# A nanobody against an N-acetyltransferase domain-containing protein

Target sequence: MSEPLSIHHDLDGHQFETTVDGDRAYLSYMDLGKQTLDIYRTFVPNSLRGRGIAAALTKTALEYADRMGYTVIASCSYVERYMARTEGPAEQD

Starting nanobody, numbered sequentially: QVKLEESGGGLVQAGRSLRLSCAASEHISSNYVLGWFRQAPGKERESVAVISVRRGKPSYADSVKGRFTISRDNAKKTLYLQMNSLKPEDTAVYYCAAIDSTPDGKVSWGQGTQVTVSS

Predicted structure:
Amino acid sequence: MSEPLSIHHDLDGHQFETTVDGDRAYLSYMDLGKQTLDIYRTFVPNSLRGRGIAAALTKTALEYADRMGYTVIASCSYVERYMARTEGPAEQD
Amino acid sequence: QVKLEESGGGLVQAGRSLRLSCAASEHISSNYVLGWFRQAPGKERESVAVISVRRGKPSYADSVKGRFTISRDNAKKTLYLQMNSLKPEDTAVYYCAAIDSTPDGKVSWGQGTQVTVSS
């Protein structure tokens, strides 16, 4: 049975974070005002690599931004690529 | 790992300007985000300005927007922060950071440079 990640939103620290097996992974953003966030870092330590944690942090942050009406700028290259993969036209038959 | 060296801090009067520099020891690849962070006594470090190397587009904290400008000189491997219309609230140690934005990437920090704004 796979358990969902527990991701905590540190509002004052501008981070989404999770601790797995004693190691911390996180996503950092900057509040630019005018309902705009810039996600500038996603960090997953090597010990936690390969478990989908970066994607989960990114998904959680983007869902939060959408729910709260924020526009997202992705200075972080990982998040930029993530957003490009989930954007774009569906293939039509 | 990138080594970073800040300079340009000091004591200035409110309303004046100061320019910080951050020299990098090596080429900065396109997956990096460069930035300036600051920490006032008794407060947590906060982001001030970032710029994606690939996109070249800066982002600013709302509290400094319109007053501070981040820029790069690629040939000199140097990041700048131009700080205009300084306020006493800008008093802090300013840190340059190079953030490898791959998921297992690390942040390189400079040693910090003190900026003190007197009224």

All structures and binding effects below were predicted from computer models, not measured.

## Around the target's Ser75 and Ser77

The first mutant changed the nanobody's valine 33 to threonine and serine 59 to glutamine. In CDR1, Val33 had rested on the target's Ser75; in CDR2, Ser59 had lain against the target's Leu32 and hydrogen-bonded to Asp38. Checked in silico, the pair looked like a large downgrade from the starting design. No reliable pose emerged, so neither substitution could be singled out.

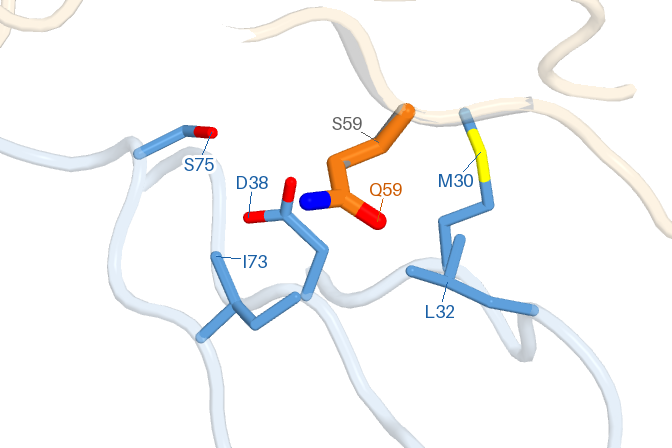
Serine 59 to glutamine, overlaid on the earlier pose near target Leu32 and Asp38, with the old side chain gray, the new one orange and target residues blue. Throughout, dashed lines are the polar contacts of just the one model drawn; the description keeps to bonds found in a majority of the models.

Arginine 54 to tyrosine was tried with serine 101 to valine. Arg54, in CDR2, had formed a salt bridge with the target's Glu80, while Ser101, in CDR3, had touched Cys76 and hydrogen-bonded to Ser77. Relative to the best design so far, the predicted interaction was far weaker. The pose was uncertain, but losing both a charge and a hydroxyl beside a polar helix was a plausible cause.

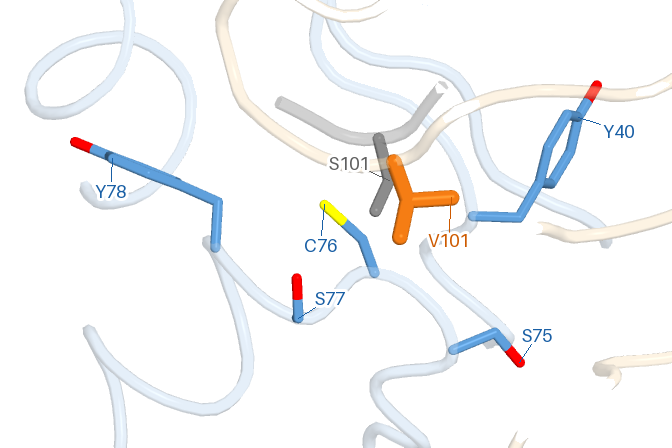
Serine 101 to valine beside target Cys76, Ser77 and Tyr78.

The same contacts with the target's Glu80 and Ser77 were tested by arginine 54 to serine and serine 101 to threonine. These substitutions appeared highly detrimental to predicted binding, and no dependable pose was found. Keeping a hydroxyl at 101 was thus not enough; the missing charge or threonine's branching may have mattered.

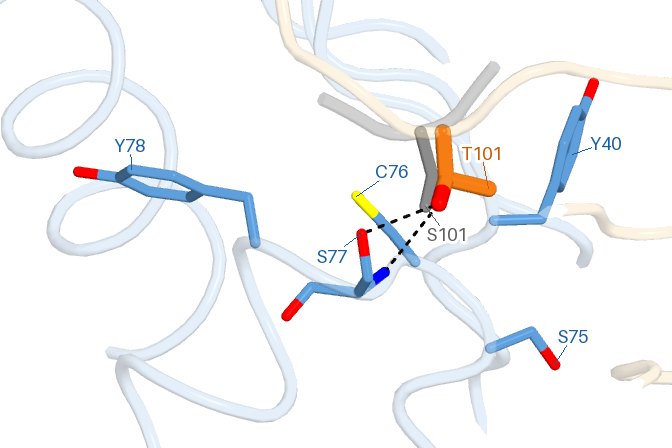
Serine 101 to threonine beside target Cys76, Ser77 and Tyr78.

Another mutant paired arginine 55 to tyrosine with proline 103 to aspartate. Arg55, in CDR2, had only grazed the target's Ala74 and Glu80. Pro103, in CDR3, had nestled against the target's Val44, Ala54 and Tyr78, with a backbone-to-backbone hydrogen bond to Val44. The predicted outcome was a large loss of affinity. The model settled on no clear pose, though a carboxylate would be expected to suit that largely nonpolar niche poorly.

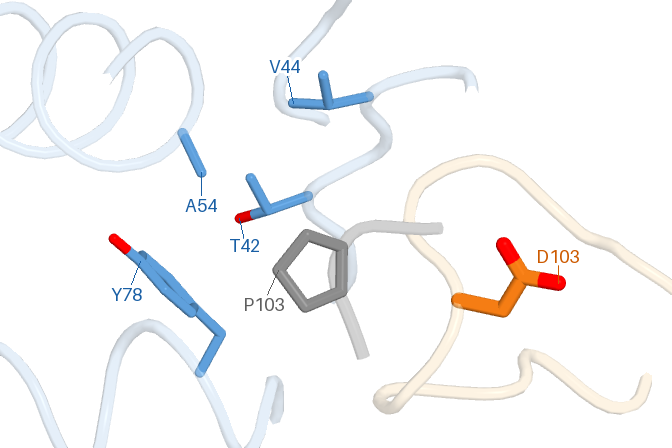
Proline 103 to aspartate, overlaid on the earlier pose near target Val44, Ala54 and Tyr78.

Valine 33 to isoleucine and serine 52 to threonine each added a carbon to a residue lying against the target's Ser75, from CDR1 and CDR2 respectively. In silico, this looked like a severe downgrade. The complex could not be modelled with confidence; there may have been little spare room around Ser75.

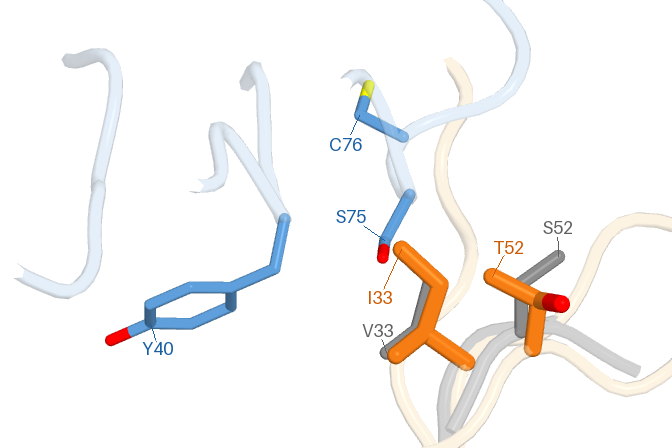
Valine 33 to isoleucine and serine 52 to threonine, overlaid on the earlier pose near target Tyr40, Ser75 and Cys76.

## The Arg49 loop and the neighboring strands

Proline 103 to tyrosine and aspartate 104 to arginine altered adjacent CDR3 residues. Pro103 had occupied the niche by the target's Val44, and Asp104 had made a salt bridge with Arg49. Compared with the best design so far, the modelled interaction was much weaker, with no trustworthy pose. Repulsion between arginines, the bulky tyrosine, or both could have been responsible.

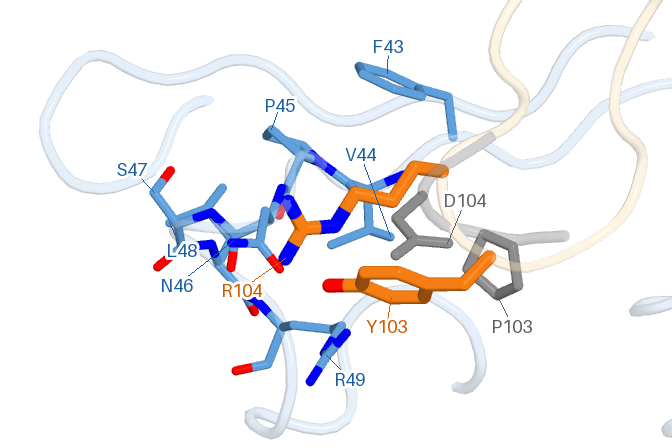
Proline 103 to tyrosine and aspartate 104 to arginine, overlaid on the earlier pose by the target segment from Phe43 to Arg49.

Valine 50 to proline came with aspartate 104 to glutamate. Val50, in CDR2, had packed against the target's Met30 and Tyr40, while Asp104 had paired with Arg49. The combination appeared very harmful to predicted binding. Pro50 kept Met30 but lost Tyr40, and Glu104 met Arg49 through packing and a hydrogen bond from its own backbone, without the salt bridge. Proline, which lacks an amide hydrogen, may have distorted the nanobody's strand.

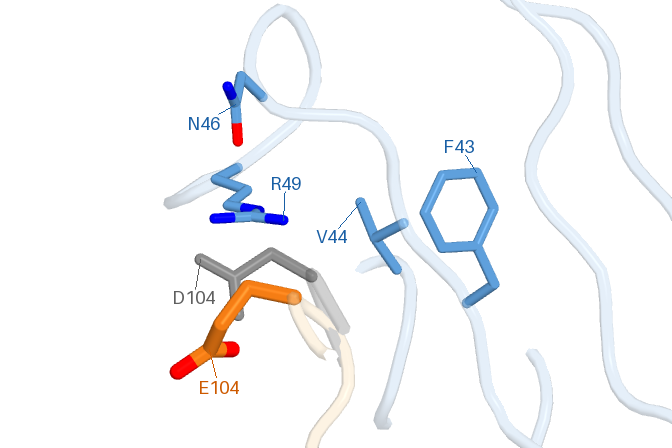
Aspartate 104 to glutamate near target Val44, Asn46 and Arg49.

The next mutant combined serine 59 to arginine, at the hydrogen bond to the target's Asp38, with aspartate 104 to glutamate, at the salt bridge to Arg49. A large loss of affinity was predicted. Arg59 gained a salt bridge with Asp38 and reached Ile73, but Glu104 merely lay against Arg49, and the nanobody's Asp62 left the target's Gly33. The long arginine may have shifted the binder at a cost its new charge pair could not repay.

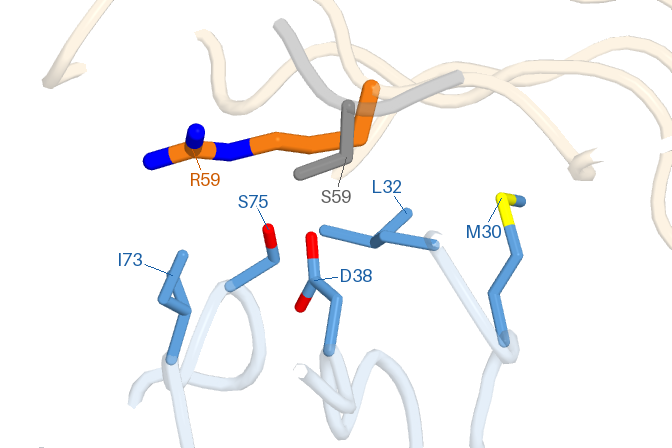
Serine 59 to arginine among target Leu32, Asp38 and Ile73.

Valine 33 to tryptophan was paired with threonine 102 to asparagine. Val33 had rested on the target's Ser75, and Thr102, in CDR3, had brushed Thr42 and Ser77. The computed result was a major downgrade. No firm pose was obtained, though crowding by the large indole ring was a reasonable guess.

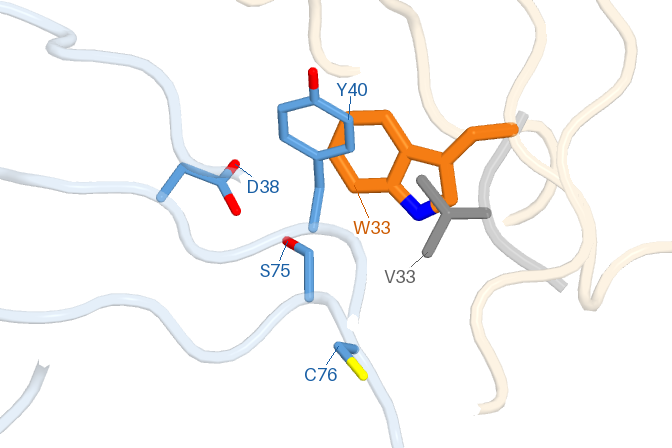
Valine 33 to tryptophan near target Tyr40, Ser75 and Cys76.

Serine 59 to glycine and proline 103 to glycine removed side chains that had met the target's Leu32 and Asp38 and its Val44 niche, respectively. Against the best design so far, the predicted interaction was far weaker and the pose unresolved. The glycines probably sacrificed both contact surface and backbone rigidity.

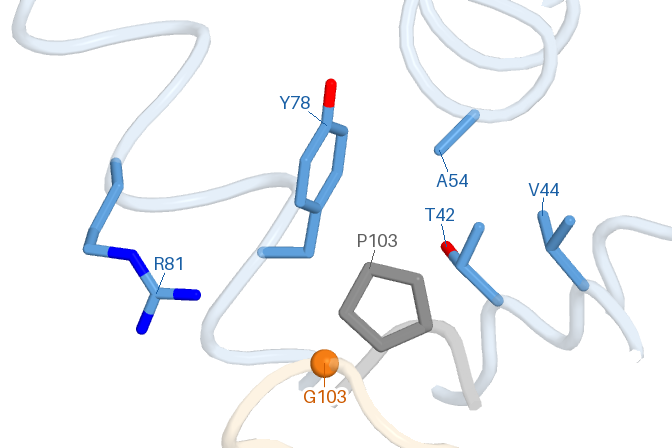
Proline 103 to glycine near target Val44, Ala54 and Tyr78.

Valine 33 to alanine shrank the residue facing the target's Ser75, while serine 59 to phenylalanine replaced the hydroxyl bonded to Asp38. Together they appeared strongly detrimental to modelled binding. No credible pose resulted, but a nonpolar ring beside a carboxylate, or a gap at Ser75, could have contributed.

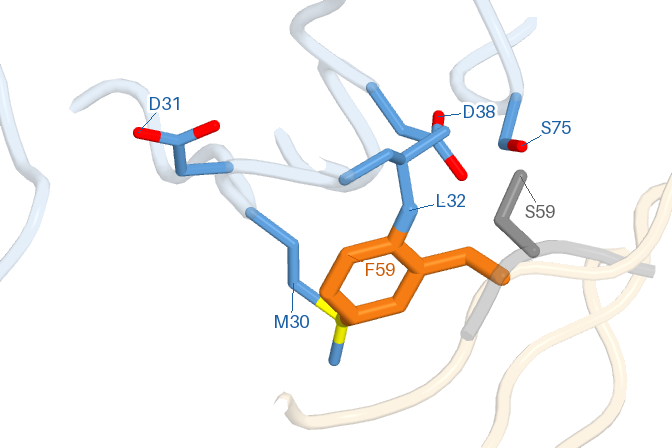
Serine 59 to phenylalanine near target Met30, Leu32 and Asp38.

## CDR3 and the flanking contacts at Ser75 and Asp38

Serine 101 to glycine was joined with aspartate 104 to glutamate. Ser101 had touched the target's Cys76 and hydrogen-bonded to Ser77, and Asp104 had paired with Arg49. The predicted outcome was a gain of affinity, and this mutant became the best design so far, with both substitutions carried forward. Gly101 bonded to Ser77 through its backbone, and Glu104 held the salt bridge. Since Glu104 had lacked that bridge in earlier mutants, glycine may have let the loop position it better, though neither substitution was tested alone.

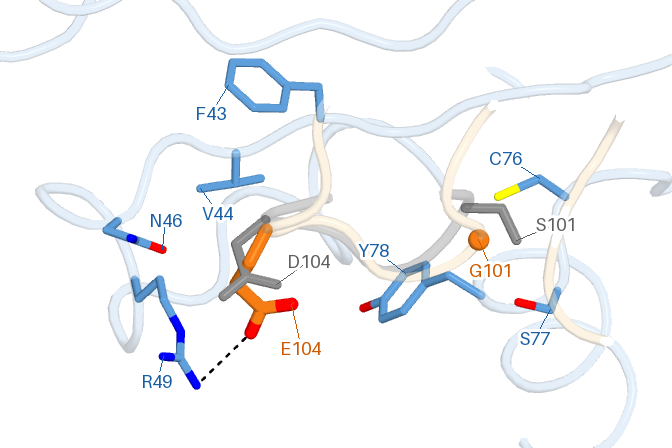
Serine 101 to glycine and aspartate 104 to glutamate near target Ser77 and Arg49.

On this new background came serine 52 to threonine and glycine 101 to valine. Ser52 had lain against the target's Ser75, and Gly101 had bonded to Ser77. Checked in silico, the pair looked like a steep downgrade and gave no reliable pose. Both added branching next to the backbone, which these sites may have been too tight to accept.

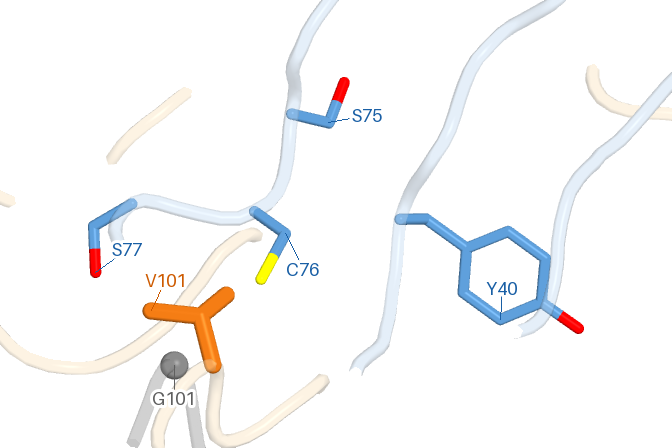
Glycine 101 to valine near target Ser75, Cys76 and Ser77.

Asparagine 31 to serine accompanied serine 59 to proline. Asn31, in CDR1, had skimmed the target's Ser77, and Ser59 had hydrogen-bonded to Asp38. Relative to the best design so far, the predicted interaction was much weaker. Ser31 made no lasting contact, and Pro59 touched Leu32 and Asp38 without the hydrogen bond. The nanobody's Val50 and Ser52 left Tyr40 and Ser75, while its Arg54 and Arg55 reached Ser77 and Ile73, suggesting that CDR2 had shifted unfavorably.

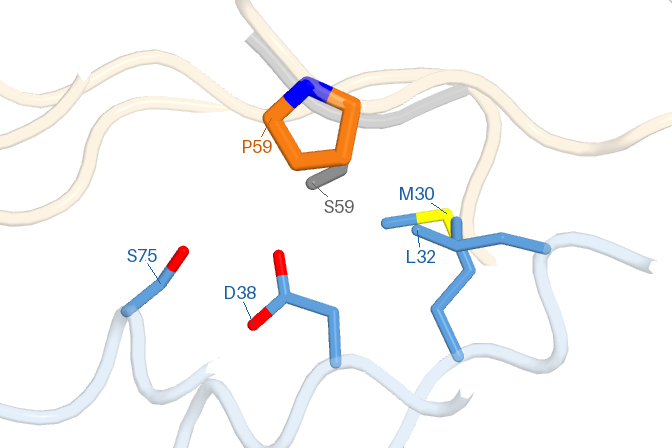
Serine 59 to proline near target Leu32 and Asp38.

Serine 59 to asparagine was tried with glycine 105 to aspartate. Ser59 had bonded to the target's Asp38, and the backbone of Gly105, in CDR3, to Arg41. The pair appeared very detrimental to predicted binding. Asn59 kept the hydrogen bond but no longer packed against Asp38, and Asp105 only grazed Arg41 and Phe43. The nanobody's Pro103 gained contact with Thr42, while its Asp62 lost Gly33. A side chain at 105 may have disturbed a backbone shape that glycine allowed.

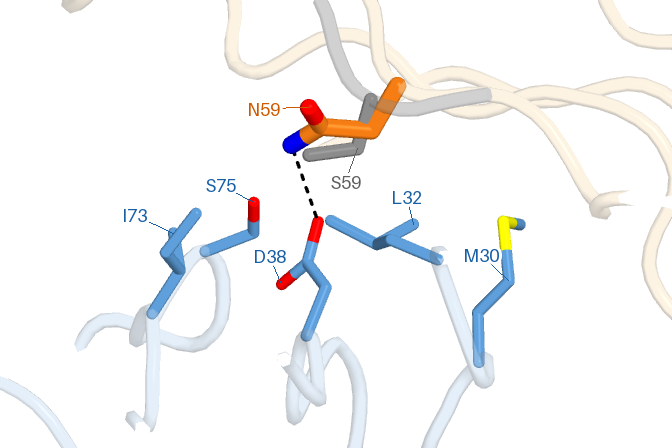
Serine 59 to asparagine near target Leu32, Asp38 and Ile73.

## The CDR3 rim near Arg41 and Arg49

Threonine 102 to aspartate and lysine 106 to glutamate changed CDR3 residues that had made only glancing contact, Thr102 with the target's Thr42 and Ser77, and Lys106 with Arg41. Affinity was predicted to rise, and this mutant became the best design so far, both substitutions being kept. The contacts did not explain the gain: both new residues remained peripheral, and Gly101 lost its bond to Ser77. Added negative charge near the target's arginines may have helped at longer range.

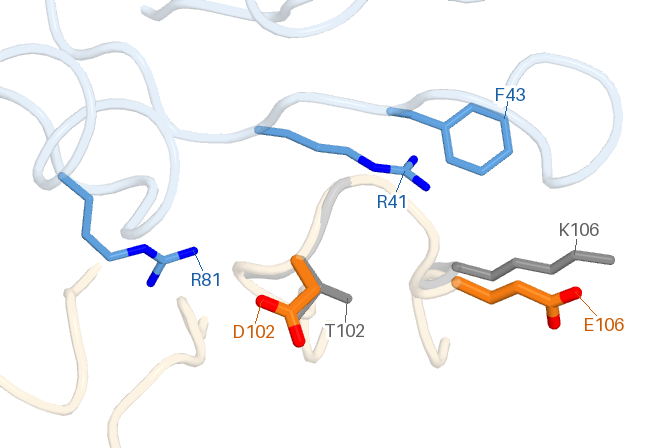
Threonine 102 to aspartate and lysine 106 to glutamate near target Arg41, Phe43 and Arg81.

Glycine 101 to glutamine was then combined with glutamate 104 to isoleucine. Gly101 had lightly touched the target's Cys76, Ser77 and Tyr78, and Glu104 had paired with Arg49. In silico, this looked like a downgrade. Gln101 hydrogen-bonded to the backbone of Ser77, but Ile104 only brushed Arg49 and its surroundings. The nanobody's Pro103 lost its hold on Val44 and Ser52 left Ser75, although Asp62 gained Leu32 and Glu106 gained Phe43. Losing the salt bridge may have loosened the tip of CDR3.

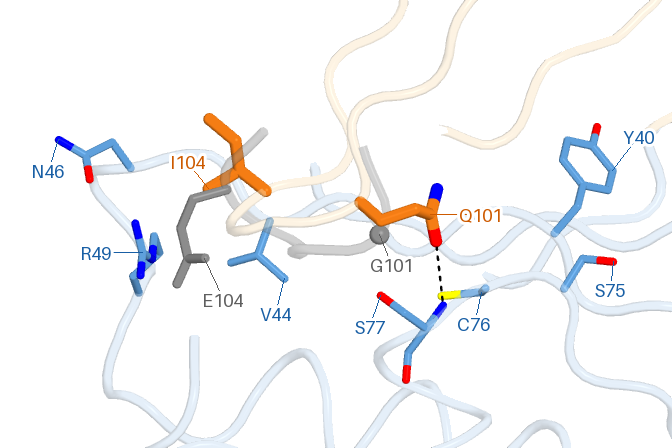
Glycine 101 to glutamine and glutamate 104 to isoleucine near target Ser77, Val44 and Arg49.

## The assembled interface

The best design overall carried serine 101 to glycine, threonine 102 to aspartate, aspartate 104 to glutamate and lysine 106 to glutamate. It was predicted to bind far better than the starting nanobody, with a confidently modelled interface.

Final sequence: QVKLEESGGGLVQAGRSLRLSCAASEHISSNYVLGWFRQAPGKERESVAVISVRRGKPSYADSVKGRFTISRDNAKKTLYLQMNSLKPEDTAVYYCAAIDGDPEGEVSWGQGTQVTVSS

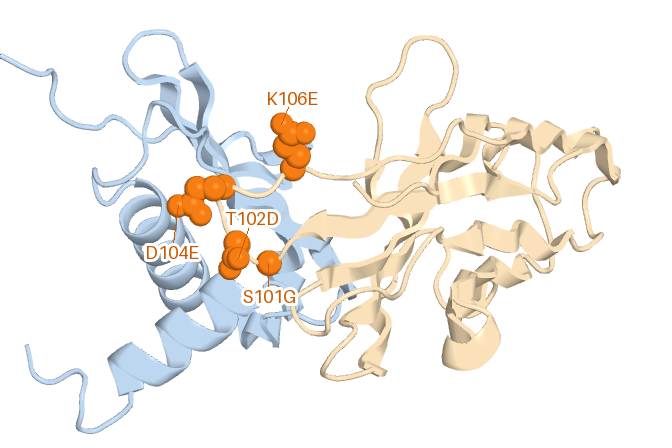
The final complex, with the target pale blue, the nanobody pale orange and the substituted side chains as orange spheres.

Because substitutions always came in pairs, the preferences at single positions remained inferences. In CDR3, the predictions favored glycine at 101 and 105, proline at 103 against the target's Val44, Ala54 and Tyr78, and an acid at 104 for Arg49, with further acids at 102 and 106.

Elsewhere they favored keeping the starting residues. The nanobody's Phe37, Ser47, Val50, Ile99 and Val107 together covered the target's Met30, Tyr40 and Arg41. Its compact Val33 and Ser52 fitted against Ser75, its Asn31 backbone bonded to Ser77, its Arg54 paired with Glu80, and its Ser59 offered a small hydroxyl to Asp38. The models argued against added bulk around the target's Ser75, branched side chains at the nanobody's position 101, loss of either salt bridge, and replacement of its Ser59 or Pro103.